# Shaping a Nanobody Against a Bacterial DNA-Binding Protein

Our target is a bacterial DNA-binding protein, or possibly one domain of it. The site of interest spans several helices and their neighboring loops.

Target sequence: MADDHAEIEKTFNEAVNMAPAELEKFLDTDDSKRVGWKGEDGDGKGESVGHASGRRIVEIKRTKKADRSDDDYKHMKKVVSYVHRHLAQGGPAKDVEHSDWRYSLMNWGHDPLK

Starting nanobody: EVQLLESGGGEVQPGGSLRLSCAASGFTSSSSAMSWYRQAPGKQREWVSHIFPLDTTDYAESVKGRFTISRDNAKNTLYLQMSSLRAEDTAVYYCARLDVTRSYSGRVWGQGTLVTVKP

Folding the sequences together gives this model.
Amino acid sequence: MADDHAEIEKTFNEAVNMAPAELEKFLDTDDSKRVGWKGEDGDGKGESVGHASGRRIVEIKRTKKADRSDDDYKHMKKVVSYVHRHLAQGGPAKDVEHSDWRYSLMNWGHDPLK
Amino acid sequence: EVQLLESGGGEVQPGGSLRLSCAASGFTSSSSAMSWYRQAPGKQREWVSHIFPLDTTDYAESVKGRFTISRDNAKNTLYLQMSSLRAEDTAVYYCARLDVTRSYSGRVWGQGTLVTVKP
């Protein structure tokens, strides 16, 4: 499938089911900050890749479609890929609501309980 | 009604190649996440590969570099090209459709096709 801004926007809007304000609120929680990989992609400040992605998602959602950059679309594709991959993997058998699987998805703008 | 039918399994020597097919009906495969899974005798079914609506692909570490997932949208068909096959690749291979717009459920499975890699 060739990359296409309209298709990227459609799949991004389907994958990101949290409103910008909702996502910002979650990003301030201890659960949001605790989960996710912080390895070499982090700059040594302790922020996970997922938490940084969440902040970027809020920025993109608040950017008019005509003003979105190529880097925005690159990140939107990464978000879609992450959400799809982790939904395909599936959550834990018990207590999905308080799971690191759910919290990681929420950092990427998707709440699997919605 | 969503249906999936796998084919292309068979016996092969170590180091050999096979191409599995999964004919899909009842949905447009290009707008779905599609996957291959496998189940060896006495083991749990394990994930092999995904292909997603933007043609992003992902592979289990054990098959990375040897297996390639693809699809032909005109034929509504999913493929798994397997190369450098090993004895541990022996399994029944299943095609699956994933509904990535719903939470963590909703897989539809094919019937499976047997791949045997001879010792």

All structures here are computed, and each substitution's effect is judged from a predicted interface rather than measured. Residues are numbered sequentially along each chain, not by an antibody scheme.

## 1. S103Y

The starting binder has no reliable pose, so its Ser103, in CDR3, has no contacts we can trust. What does S103Y do?

It is predicted to be strongly beneficial and becomes the running best. Tyr103 rests against the target's Leu87, Gly90 and Trp101 and hydrogen-bonds to the Gly91 backbone. A large ring with a polar tip probably gives the loop an anchor.

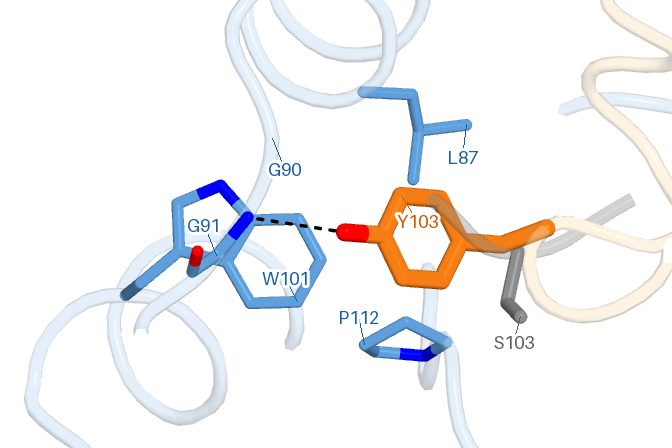
S103Y, with the old side chain gray, the new one orange, and target Leu87, Gly90, Gly91, Trp101 and Pro112 blue. Throughout, dashed lines are the polar contacts of just the one model drawn; the discussion ignores those that don't recur across predictions.

## 2. T101N

Nearby, the binder's Thr101 only grazes target Glu14. How does T101N fare?

The substitution is predicted to be deleterious and is dropped. Asn101 merely brushes target Glu14, Asn17 and His110. Binder Val100 gains a backbone hydrogen bond to His110, while binder Pro53 replaces Leu54 against target Thr11. These mixed changes do not explain the setback.

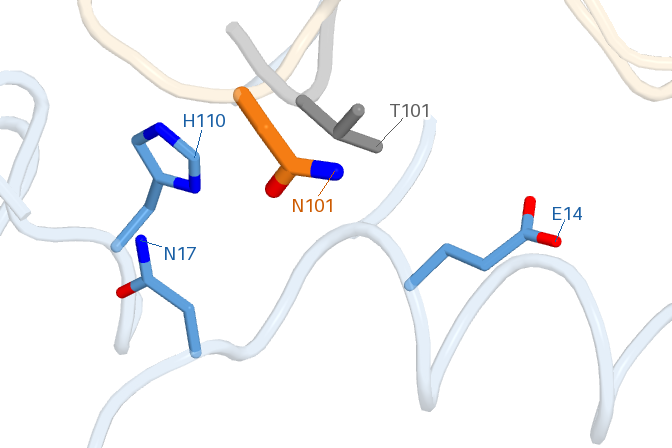
T101N beside target Glu14, Asn17 and His110.

## 3. A33V

In CDR1, Ala33 makes no consistent contact with the target. Does A33V matter?

This step is predicted to be highly beneficial, and we keep it. Val33 lightly touches target His84 and Ala88. Binder Ser30 gains contacts with target Lys10 and Glu14, while binder Phe52 and Leu98 leave Ala88. The gain may come from a shift in how the binder sits.

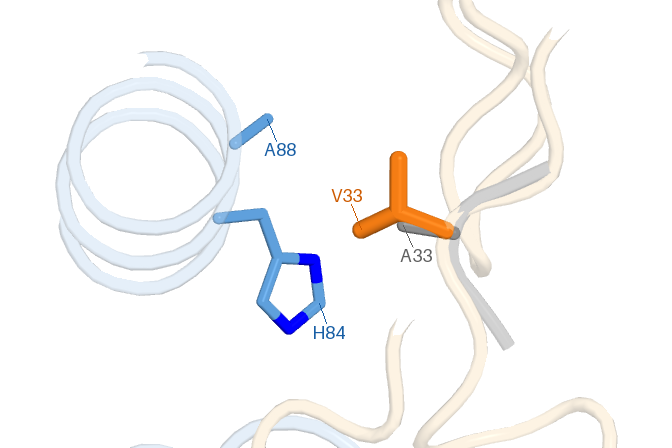
A33V beside target His84 and Ala88.

## 4. Y103T

Binder Tyr103 engages target Leu87, Gly90, Gly91 and Trp101. What happens with Y103T, which offers a hydroxyl on a smaller frame?

It is predicted to be deleterious, so tyrosine stays. Thr103 only skims target Pro112, and binder Ser30 loses its contacts. Threonine seems too short to cover this patch.

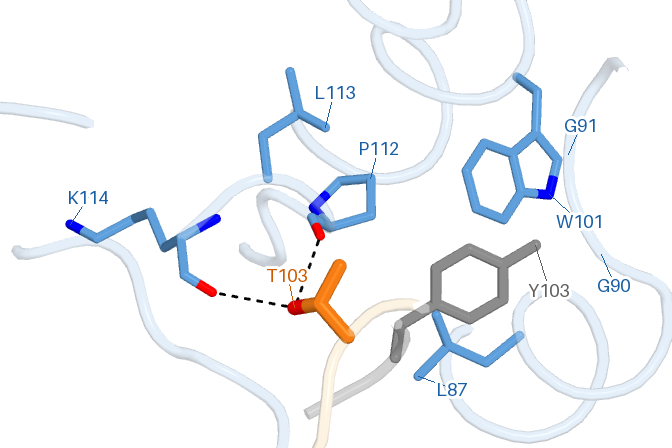
Y103T among target Leu87, Gly90, Gly91, Trp101 and Pro112.

## 5. L98F

Leu98, in CDR3, lies against target Leu87. What should we expect from the aromatic ring of L98F?

The change is predicted to be deleterious and is set aside. Phe98 retains Leu87 and adds target Ala88, so lost contact is not the explanation. Perhaps the rigid ring fits less comfortably.

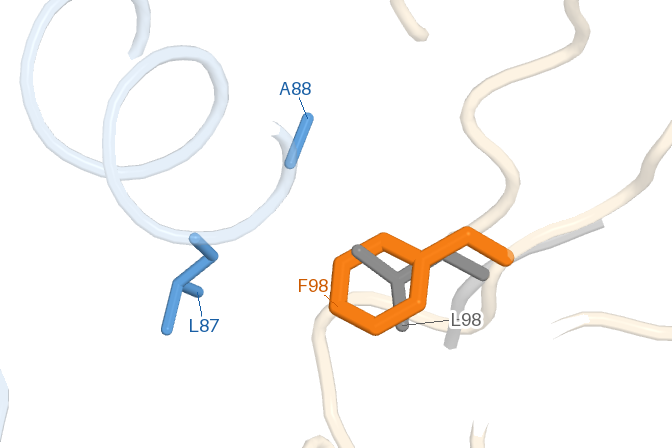
L98F beside target Leu87 and Ala88.

## 6. L54Q and T56Q

In CDR2, Leu54 contacts target Glu7, Ile8, Thr11 and Val80, while Thr56 grazes target Arg85. What if L54Q and T56Q arrive together?

The pair is predicted to be strongly deleterious and is discarded. No dependable pose remains. Losing a hydrophobic side chain between helices is a plausible cause, but this step cannot separate the two substitutions.

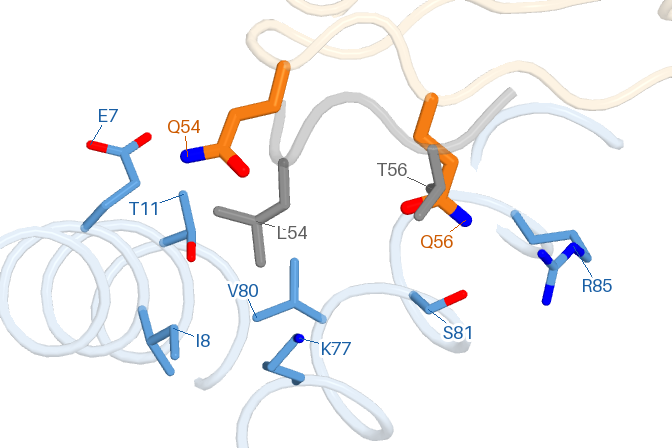
L54Q and T56Q near target Glu7, Ile8, Thr11, Val80 and Arg85.

## 7. T101N

Binder Thr101 still just reaches target Glu14. How does T101N behave with Val33 in the binder?

This time it is predicted to be neutral, and the running best keeps threonine. Asn101 hydrogen-bonds to the Glu14 backbone, binder Ser31 meets Glu14, and the binder's Val100 backbone bonds to target His110. The new bonds may only repay the cost of displacing water. The contrast with step 2 suggests that context matters.

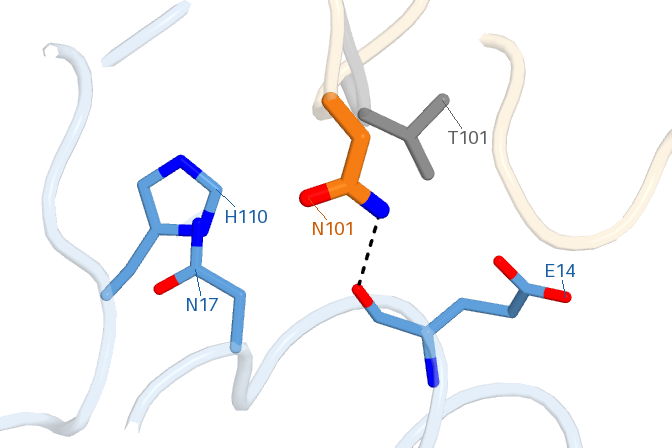
T101N with target Glu14, Asn17 and His110.

## 8. S30R

Ser30, in CDR1, touches target Lys10 and hydrogen-bonds to Glu14. What does the positive charge of S30R bring?

Its effect is predicted to be neutral, so serine remains. Arg30 lies along target Lys10 and Thr11 and forms a salt bridge with Glu14. Immobilizing a long side chain beside a lysine may offset that attraction.

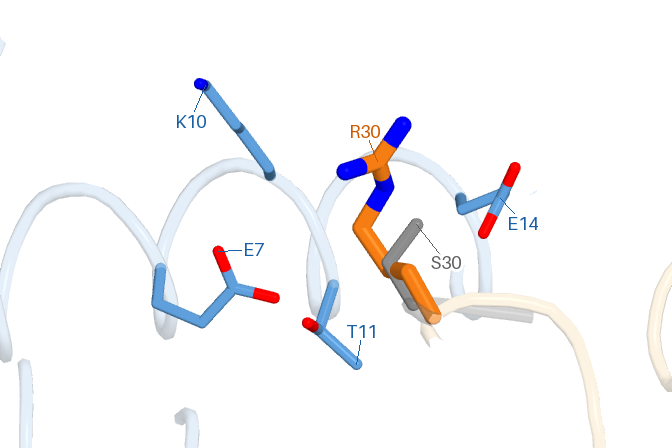
S30R near target Glu7, Lys10, Thr11 and Glu14.

## 9. T101N and Y104V

In CDR3, Thr101 brushes target Glu14, and Tyr104 rests on target Val96 and Leu113. What comes of combining T101N with Y104V?

Together they are predicted to be beneficial, and both enter the running best. Asn101 hydrogen-bonds to target Asn17 and the Glu14 backbone, while Val104 keeps only Leu113. The binder's Ser31 and Val100 contacts from step 7 return, and its Tyr103 reaches target Pro112.

Since T101N alone makes no clear difference in this background, Y104V appears to contribute, perhaps by letting the loop settle. We cannot tell whether it would help by itself.

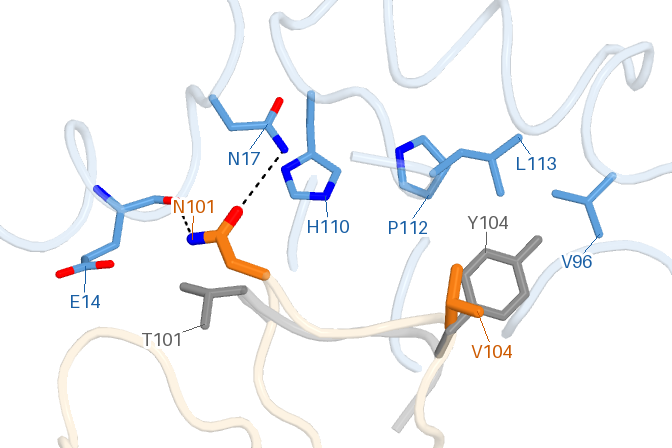
T101N and Y104V with target Glu14, Asn17, Val96, His110, Pro112 and Leu113.

## 10. V100I

Val100, in CDR3, sits against target His84 and Leu87, with its backbone bonded to His110. Does the extra carbon of V100I change anything?

The step is predicted to be neutral and is not retained. Ile100 preserves those contacts and adds target Glu14 and Ala15, but binder Val33 loses its packing against His84. The gain and loss may cancel.

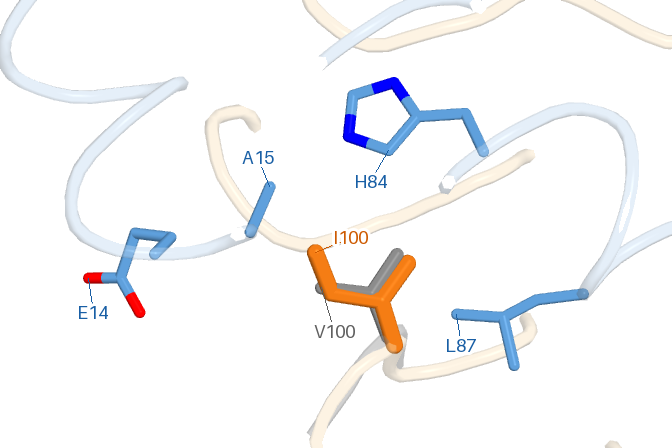
V100I among target Glu14, Ala15, His84 and Leu87.

## 11. P53S and L98F

Pro53, in CDR2, contacts target His84, and binder Leu98 contacts target Leu87. How do P53S and L98F fare jointly?

They are predicted to be strongly deleterious, and neither is kept. Ser53 only skims target Thr11, Val80 and His84, while Phe98 meets Leu87 and Ala88. Binder Leu54 gains target Lys77, but binder Ser31 and Val104 lose their contacts. Proline may help shape CDR2, although step 5 suggests that L98F could share the blame.

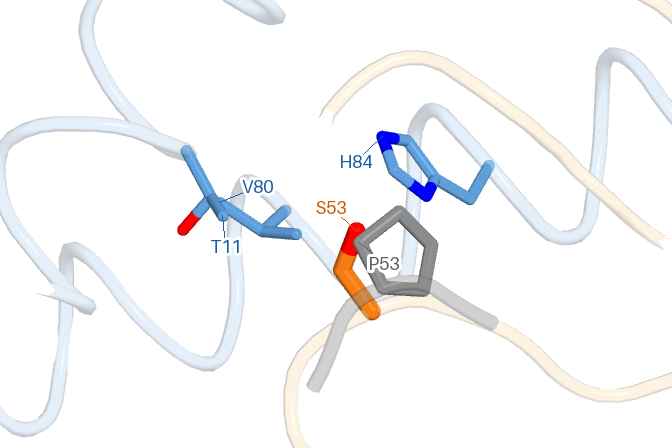
P53S beside target Thr11, Val80 and His84.

## 12. Y103F

Binder Tyr103 now covers target Leu87, Gly90, Trp101 and Pro112 and bonds to the Gly91 backbone. What if Y103F removes just its hydroxyl?

That is predicted to be deleterious, leaving the running best unchanged. Phe103 preserves the ring contacts but lacks the hydrogen bond, and binder Ser31 and Val33 lose packing. The hydroxyl therefore seems to contribute beyond the ring.

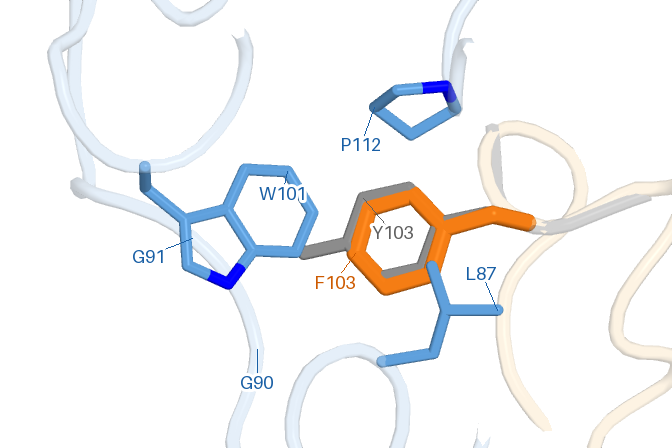
Y103F among target Leu87, Gly90, Gly91, Trp101 and Pro112.

## 13. L54S

Binder Leu54 nestles among target Glu7, Thr11 and Val80. How does L54S suit these partly polar surroundings?

It is predicted to be severely deleterious and is rejected. The binder can no longer be placed reliably. Leucine probably supplies hydrophobic contact with Val80 and the carbon atoms of the polar neighbors, a reading that also fits step 6.

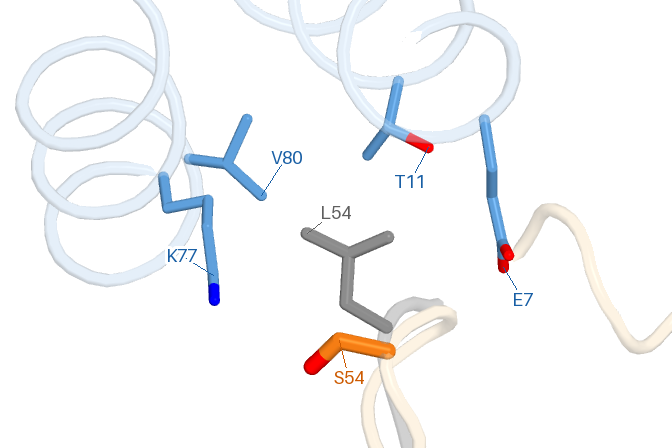
L54S laid onto the earlier design's pose, near target Glu7, Thr11, Lys77 and Val80.

## 14. P53Q and R107Y

Binder Pro53 touches target His84, while Arg107, in CDR3, hydrogen-bonds to the backbone of target Ala88. What follows from P53Q with R107Y?

The combination is predicted to be strongly deleterious, so both original residues stay. With the pose uncertain, there are no contacts to interpret. A looser CDR2, a lost hydrogen bond or both could be responsible.

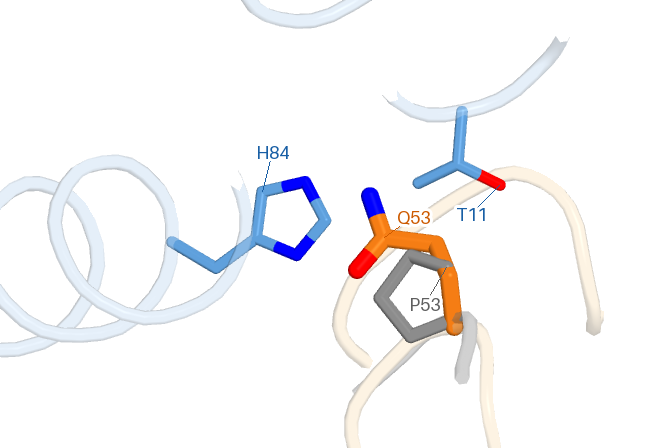
P53Q laid onto the earlier design's pose, near target Thr11 and His84.

## 15. Y103S

Binder Tyr103 still engages target Leu87, Gly90, Gly91, Trp101 and Pro112. With the other substitutions in place, what does reverting it by Y103S do?

The reversal is predicted to be deleterious and is dropped. Ser103 retains only Leu87, and binder Ser31, Asn101 and Val104 lose contacts. Unlike at the start, serine here is compatible with a defined pose, presumably because the other substitutions support it.

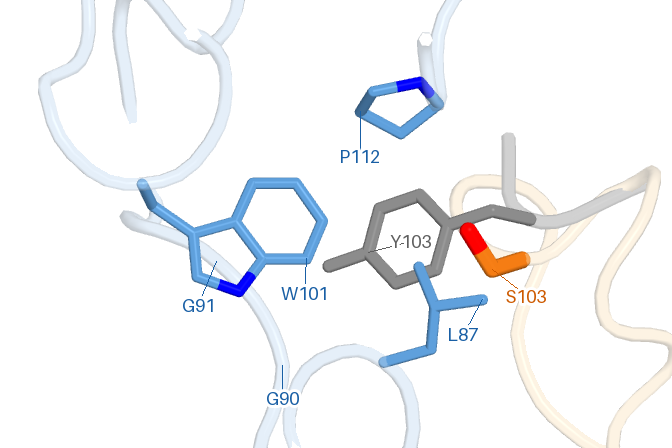
Y103S among target Leu87, Gly90, Gly91, Trp101 and Pro112.

## 16. F52I

Phe52, in CDR2, leans on target His84 and Arg85. What happens when F52I trades its ring for a branched hydrophobic chain?

This is predicted to be strongly deleterious, and phenylalanine stays. Ile52 keeps only His84. Binder Tyr37, His50 and Pro53 gain contacts, while its Ser30, Ser31 and Leu54 lose packing along the target's first helix. A flat ring probably suits the planar groups of histidine and arginine better.

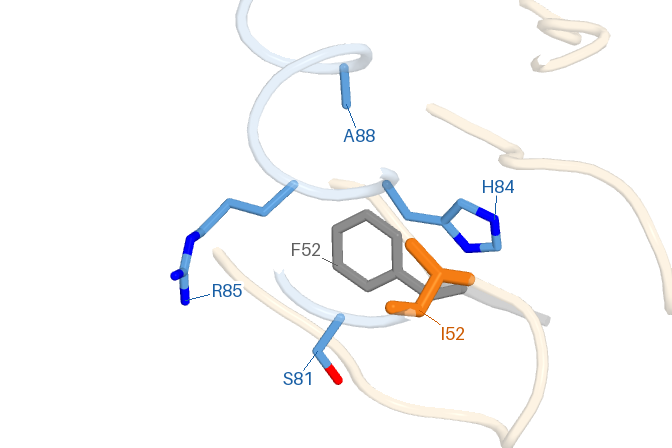
F52I near target Ser81, His84, Arg85 and Ala88.

## What the target wants

The best design comes from step 9 and carries A33V, T101N, S103Y and Y104V. Its predicted interface is confident and far better than that of the start.

Final sequence: EVQLLESGGGEVQPGGSLRLSCAASGFTSSSSVMSWYRQAPGKQREWVSHIFPLDTTDYAESVKGRFTISRDNAKNTLYLQMSSLRAEDTAVYYCARLDVNRYVSGRVWGQGTLVTVKP

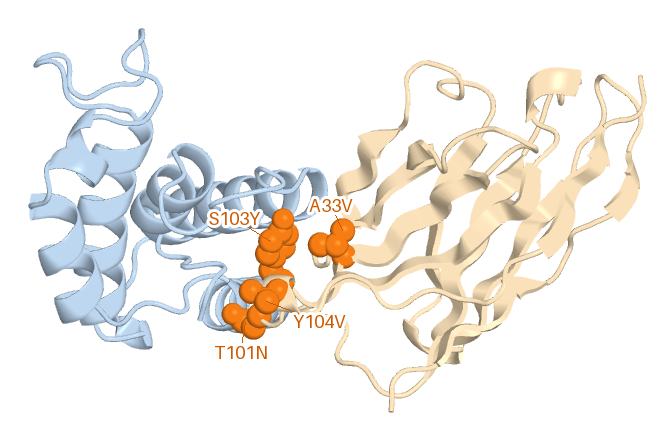
The final complex, with the target pale blue, the binder pale orange and the side chains changed from the start as orange spheres.

In CDR3, the predictions favor tyrosine at 103, with its ring against target Leu87 and Trp101 and a hydrogen bond to the Gly91 backbone. They also favor aliphatic side chains at binder positions 98 and 100, and Asn101 paired with Val104. Against the target's helices, they favor valine at binder position 33, an aromatic ring at 52 and hydrophobic leucine at 54. The binder's Pro53 and Arg107 seem worth keeping, though neither is changed alone, and its Asp58 makes an untested salt bridge with target Arg85.

The predictions argue against shrinking binder Tyr103 or removing its hydroxyl, making position 54 polar, taking the ring from 52, or adding one at 98. Extra contacts, as at binder positions 30 and 100, do not by themselves improve predicted binding.